Substitutions in a minibinder designed against a Bacillaceae WYL domain-containing protein

The starting design was a 75-residue minibinder that rested two helices against a WYL domain-containing protein from Bacillaceae and ran three strands alongside the target's own. All structures and effects on binding described here came from a structure prediction model, and are presumably sensible estimates rather than measurements.

Target sequence: MKATNGRYNLDKQFMLSHDGALYKVKPLALTWAHDFYYLIAYYFEANEIRHYRIDRMRNVQGTEESFTYEAFDVGQYVQSTFNMFAGQADWIKIRFKNELVNVIIDKFGHGVDIQKDGEGHFILSAKGIVSTGLVNWVLNFGSQAEVVQPNALRERVQQEVENMYRLYVAEKAEAVD

Starting binder sequence: DDDDDDDYDRRVLRKLRRLMEEAERESGDNSKDRAVLEMLFRGLVKLVANRSRFESRSLNEPGEEIPIIEIQLED

In silico complex, binder last:
Amino acid sequence: MKATNGRYNLDKQFMLSHDGALYKVKPLALTWAHDFYYLIAYYFEANEIRHYRIDRMRNVQGTEESFTYEAFDVGQYVQSTFNMFAGQADWIKIRFKNELVNVIIDKFGHGVDIQKDGEGHFILSAKGIVSTGLVNWVLNFGSQAEVVQPNALRERVQQEVENMYRLYVAEKAEAVD
Amino acid sequence: DDDDDDDYDRRVLRKLRRLMEEAERESGDNSKDRAVLEMLFRGLVKLVANRSRFESRSLNEPGEEIPIIEIQLED
Repeated sequence: MKATNGRYNLDKQFMLSHDGALYKVKPLALTWAHDFYYLIAYYFEANEIRHYRIDRMRNVQGTEESFTYEAFDVGQYVQSTFNMFAGQADWIKIRFKNELVNVIIDKFGHGVDIQKDGEGHFILSAKGIVSTGLVNWVLNFGSQAEVVQPNALRERVQQEVENMYRLYVAEKAEAVD
Repeated sequence: DDDDDDDYDRRVLRKLRRLMEEAERESGDNSKDRAVLEMLFRGLVKLVANRSRFESRSLNEPGEEIPIIEIQLED
């Protein structure tokens, strides 16, 4: 945990108390939509992704905290619903083979919620939005990762696996020459 | 005055540049504010230049460390 020391001092609080809310966010992506440029960012106070018009920014400050950037499919996010998926985060549980434990800890930090599942696996638990980006991230691990929940995520991964099977396996069998 | 798309794009980029200059002037050692603004500026420059090809871009590569930031908007 990084210190929330005197860098967040009274002068900054005093400057912001009258007119401007200070939004603490994880910056994720930039987009051009509806004639404006937006910063797409995770807003801590509301625990949701928000969209901030860049042309309305008066001040931007770094904090002492940082985060590890994870894959975020901004194109799919913007295409599907620029303004509708906030607040639909769900508990994601993914079962991984043990050999991936260091990859998960390196990405999410030692505070990440992982629990053993038998002798060869563990389950990662985290809040997330079911998205094409999350689906692709899971698929990146191939057979070493299995979505336990939610069903919406599991079914999307399953559909992609079925599509890949048709392309690489079933179609080859049908095209015997 | 001619207020076309090029003028808007220039205004937004100039706004970020001014914020970077202001952060640099106010903090002899507050380089994290300038670095954050530079990250946003570089990302926006690329988005503006390639808007006809894509309308969005991620700020960084997966696995990179990015500062948590605080922003203030005009009311």

The binder's helices covered target Trp32, Tyr37, Ile54 and Asp55, using Tyr8, Val12, Leu44 and Leu47 among others. Its strands and adjoining loops, from Glu55 to Glu74, formed a series of backbone hydrogen bonds with the target and placed binder Ile71 and Leu73 against target Tyr23 and Tyr52. Each variant was made from, and compared with, the best design so far, termed the incumbent.

The variant S56L with E65V left predicted affinity about the same, and the starting design remained the incumbent. In the first strand, Ser56 had hydrogen-bonded to target Thr31, whereas leucine made nonpolar contact with target Ala29, Thr31 and Ile40. In the second strand, Val65 gave up the glutamate's hydrogen bonds to target Ser66 and Thr68. The gains and losses may have cancelled.

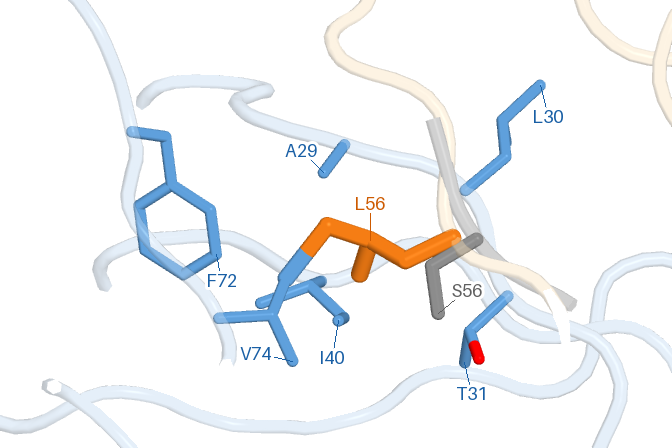
S56L near target Ala29, Thr31, Ile40 and Val74, with the old side chain in gray, the new one in orange and target residues in blue. Throughout, dashed lines are the polar contacts of just the one model drawn; the text goes by what most predictions agree on, which may be fewer bonds.

V36A with E55T came out ahead in the prediction and became the incumbent. Position 36, in the second helix, only grazed target Val60 and Gly62 with either side chain, and loop residue 55 kept its backbone bonds to target Thr31 and Trp32. These contacts did not explain the gain. Nearby, binder Met39 and Leu40 newly reached target Pro27 and Val60, respectively, so the helix may have settled more closely.

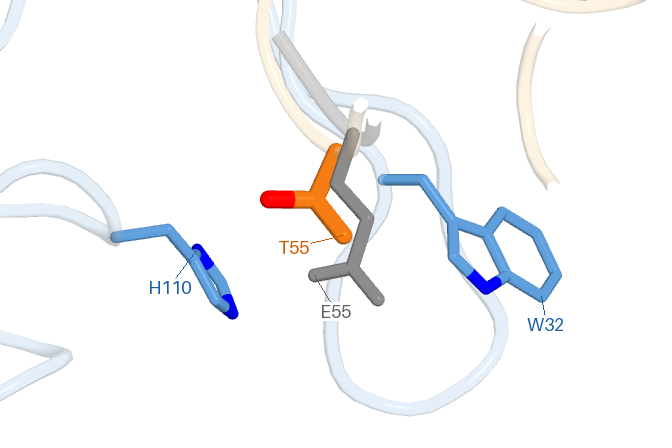
E55T with target Trp32 and His110.

D9F with R57F made no appreciable difference to predicted affinity and was not retained. Phe9, in the first helix, still touched target Tyr37 but lacked the aspartate's hydrogen bond, and binder Arg51 also lost its hold on that tyrosine. Position 57 bonded to target Leu30 through its backbone, which phenylalanine did as well as arginine.

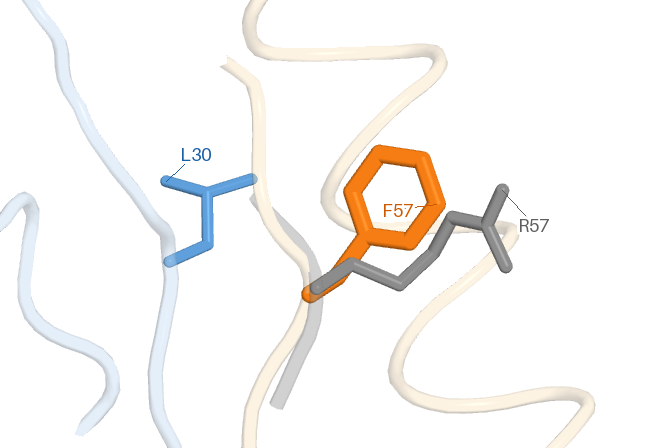
R57F beside target Leu30.

With S58N and L73I, predicted affinity was higher, and both substitutions were carried forward. In the first strand, Asn58 preserved the serine's hydrogen bond to target Tyr69, lay against that residue and added a bond to the backbone of target Phe72. In the third strand, Ile73 kept the leucine's contacts with target Tyr23, Arg56 and Met57 and also reached Tyr52. The longer polar side chain, the strand-favoring branched one, or both could have been responsible.

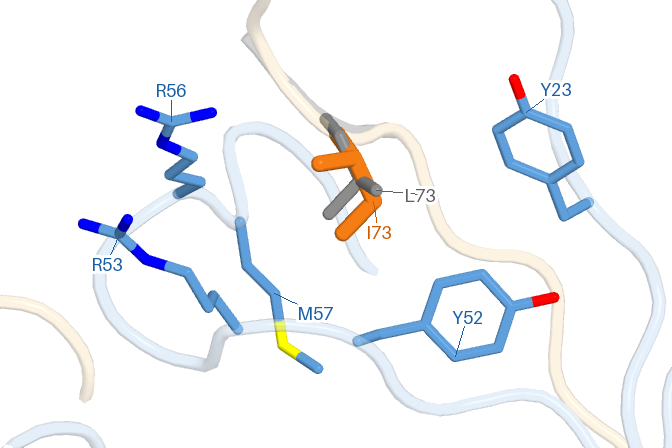
L73I among target Tyr23, Tyr52, Arg56 and Met57.

I68Y with I71R came out far behind in the prediction and was discarded. Loop residue Tyr68 retained the isoleucine's contacts and spread onto target Lys26 and Phe67. Arg71 stayed among target Tyr23, Tyr52 and Val60 and hydrogen-bonded to Tyr52, while contacts elsewhere, including binder Leu40 with target Val60, were lost. Placing a charge in this largely nonpolar site was a plausible cost, although crowding by the new tyrosine could not be excluded.

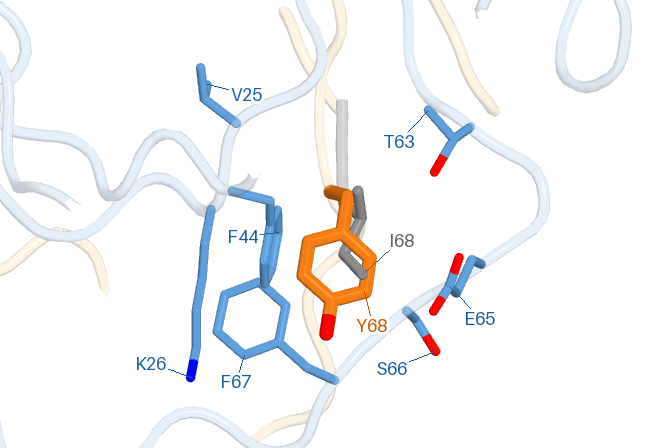
I68Y with target Lys26, Phe44, Thr63, Glu65, Ser66 and Phe67.

The pair I66V and I71F was about level with the incumbent in the prediction and did not replace it. Val66, in the second strand, met target Phe67 and Tyr69 as isoleucine had. Phe71 extended the isoleucine's reach to target Val25, Leu39 and Met57, but neighboring binder Gln72 exchanged its backbone bond to target Asn59 for a side-chain one. The site apparently had room for a ring, without evident benefit.

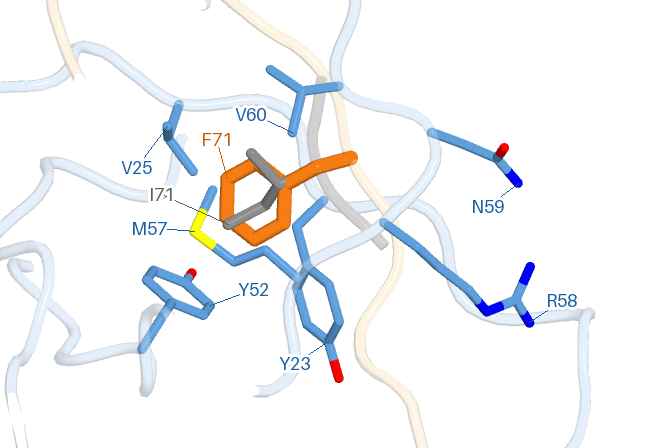
I71F among target Tyr23, Val25, Tyr52, Met57 and Val60.

Predicted affinity hardly moved with E65M and I71V, so the incumbent stood. Met65 replaced the glutamate's hydrogen bonds with nonpolar contact along target Ser66, Phe67 and Thr68. The shorter Val71 lost target Tyr52 but held Tyr23 and Val60, suggesting that a smaller hydrophobic residue could suffice there.

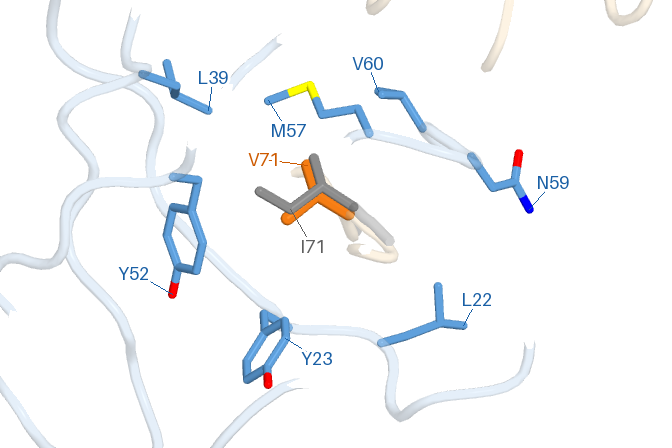
I71V with target Tyr23, Tyr52 and Val60.

E70T with I71L gave essentially unchanged predicted affinity and was set aside. Thr70, in the third strand, still touched target Lys24 but no longer Leu22 or Thr63, while Leu71 met the same residues as isoleucine. Their backbone bonds to target Gln61 and Tyr23 survived, and may have mattered more than the reach of the glutamate.

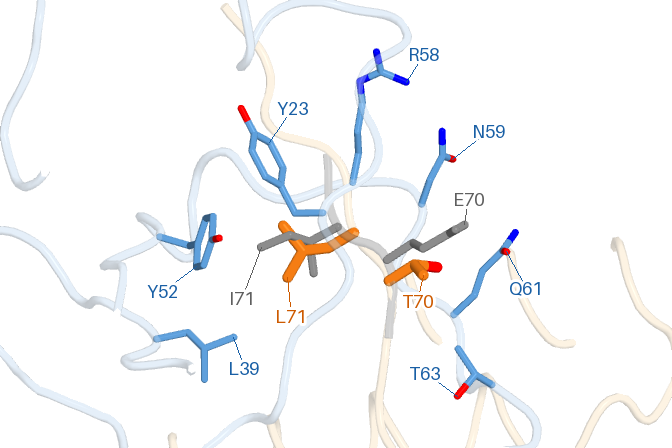
I71L and E70T with target Tyr23, Tyr52, Gln61 and Thr63.

K15E with Q72H came out neither ahead nor behind in the prediction and was not adopted. In the first helix, Lys15 had donated hydrogen bonds to the backbone of target Asp55 and Met57; glutamate, which cannot do so, found no lasting partner. His72 lost the glutamine's bond to target Gly20 but remained paired with the backbone of target Arg58 and Asn59. The lysine's bonds thus seemed dispensable in this setting.

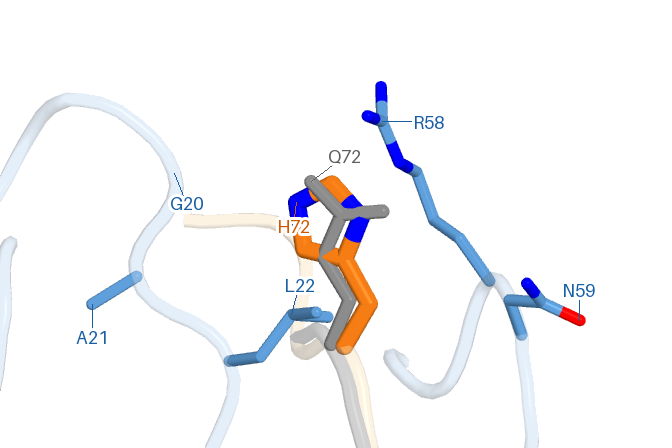
Q72H near target Gly20, Leu22, Arg58 and Asn59.

For Y8K with E74Q, predicted affinity was similar to that of the incumbent, which was kept. Tyr8 had lain against target Trp32, Phe36 and Tyr37 and bonded to Asp55, whereas lysine turned to target Asp35 and bonded to its backbone. Near the binder's C terminus, Gln74 kept its backbone bond to target Arg56 but no longer rested against it. The new polar interaction may have offset the lost aromatic contacts.

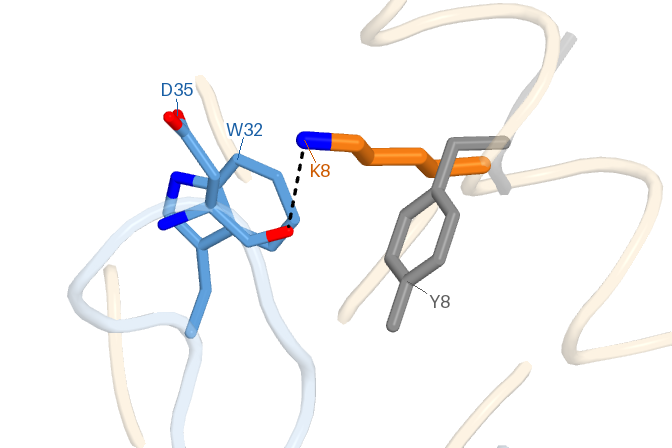
Y8K with target Trp32 and Asp35.

Combining E65D and Q72N produced a near tie in the prediction, and neither was carried forward. Both side chains became shorter while keeping their chemistry. Asp65 held the hydrogen bond to target Thr68 but not that to Ser66. Asn72 bonded to the backbone of target Ala21 instead of Gly20, with its strand pairing intact.

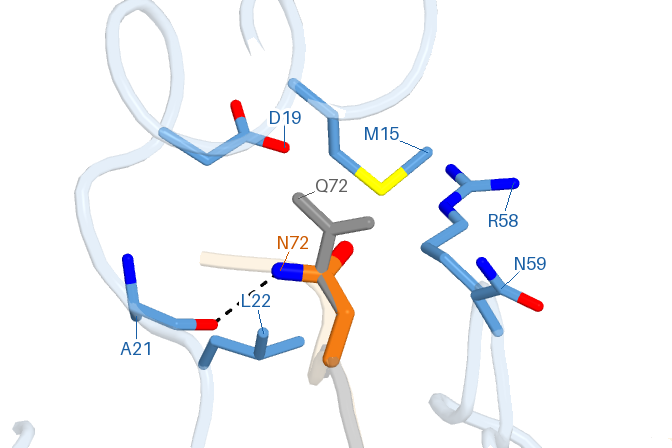
Q72N near target Ala21, Leu22, Arg58 and Asn59.

T55D with I71L roughly matched the incumbent's predicted affinity without displacing it. Asp55 kept the loop's backbone bonds but lost the threonine's close fit against target Trp32. This time Leu71 shifted its side chain from target Tyr23 toward Val25, Leu39 and Met57, suggesting that the hydrophobic patch could be filled in more than one way.

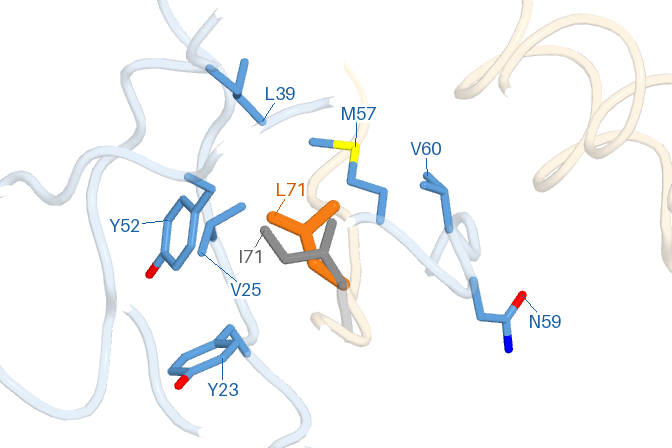
I71L among target Tyr23, Val25, Leu39, Tyr52, Met57 and Val60.

With L47P and P67A, predicted affinity was far lower, and the variant was dropped. Leu47, in the second helix, had sat against target Leu30, Thr31 and Tyr37, and proline made no persistent contact. Position 67, in the second strand, only skimmed the target before and after. Loss of the leucine, compounded by proline's tendency to disrupt helices, was the likelier cause, though it was not tested alone.

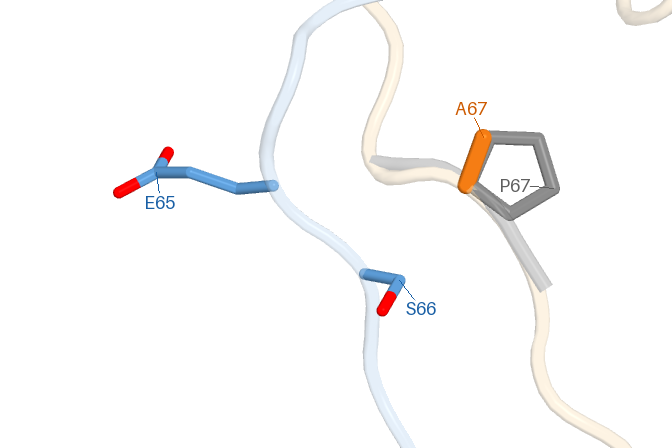
P67A beside target Glu65 and Ser66.

L47Y with G63Y fell far behind the incumbent in the prediction and was not kept. Tyr47 reached target Trp32 and bonded to its backbone, but gave up target Leu30. At the start of the second strand, Tyr63 lost the backbone pairing that glycine had made with target Tyr69, and the adjacent binder loop lost contacts with target Tyr69 and Ala71. Glycine may have allowed a conformation unfavorable to tyrosine, or the larger ring at position 47 may have fitted poorly.

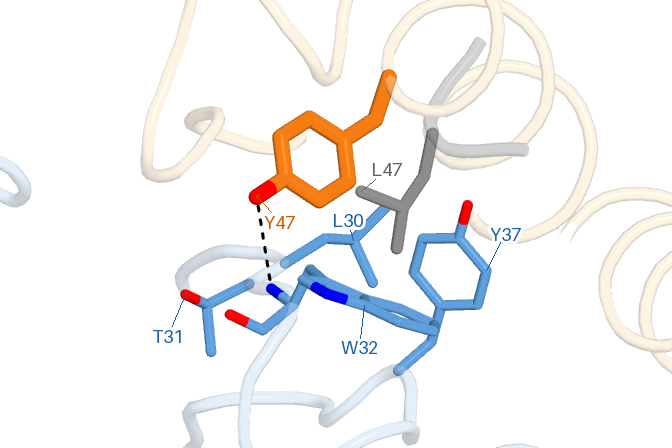
L47Y with target Leu30, Thr31, Trp32 and Tyr37.

V12S with K15E lowered predicted affinity, leaving the incumbent in place. Ser12 put a polar group where valine had met target Ile54, and also touched Tyr37. Glu15 lay against the like-charged target Asp55 without the lysine's hydrogen bonds, and binder Tyr8 lost target Tyr37 and Asp55. Because K15E had been tolerated alongside Q72H, the serine or the combination probably unsettled the first helix.

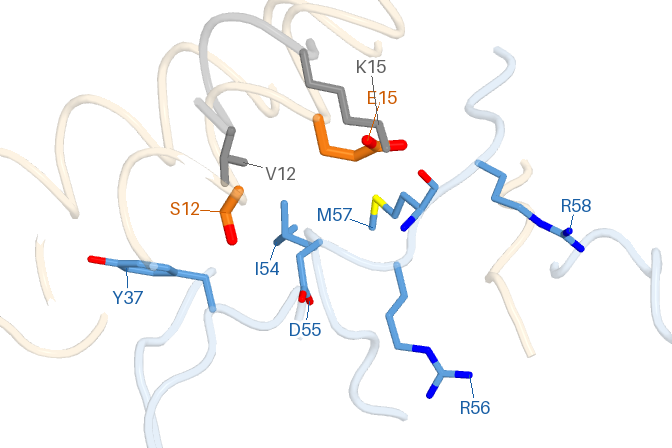
K15E and V12S near target Tyr37, Ile54, Asp55 and Met57.

The best design overall carried V36A, E55T, S58N and L73I. Its predicted affinity was far higher than that of the starting design, and its interface was modelled with confidence.

Final binder sequence: DDDDDDDYDRRVLRKLRRLMEEAERESGDNSKDRAALEMLFRGLVKLVANRSRFTSRNLNEPGEEIPIIEIQIED

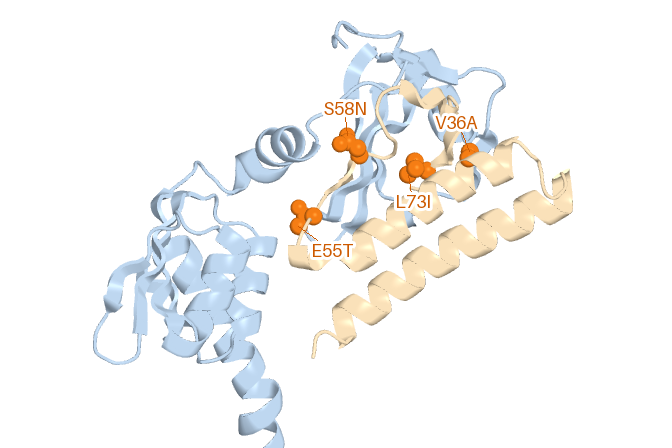
The final complex, with the target in pale blue, the binder in pale orange and the side chains that differ from the start as orange spheres.

Taken together, the predictions favored a binder that paired its backbone with the target's strands and covered two largely hydrophobic patches. At the patch around target Leu30, Tyr37 and Ile54, they favored nonpolar helix residues, notably binder Leu47 and Val12. At the patch around target Tyr23, Tyr52 and Val60, binder position 71 accepted isoleucine, leucine, valine or phenylalanine. The gains came in pairs: small Ala36 with Thr55, and hydrogen-bonding Asn58 with branched Ile73. Binder positions 57, 65, 70 and 72 tolerated other side chains, and added contacts alone did not ensure higher predicted affinity. The changes to avoid, each inferred from a double substitution, were a charge at binder position 71, proline or tyrosine at 47, a bulky replacement for Gly63, and a polar residue at 12 together with an acidic one at 15.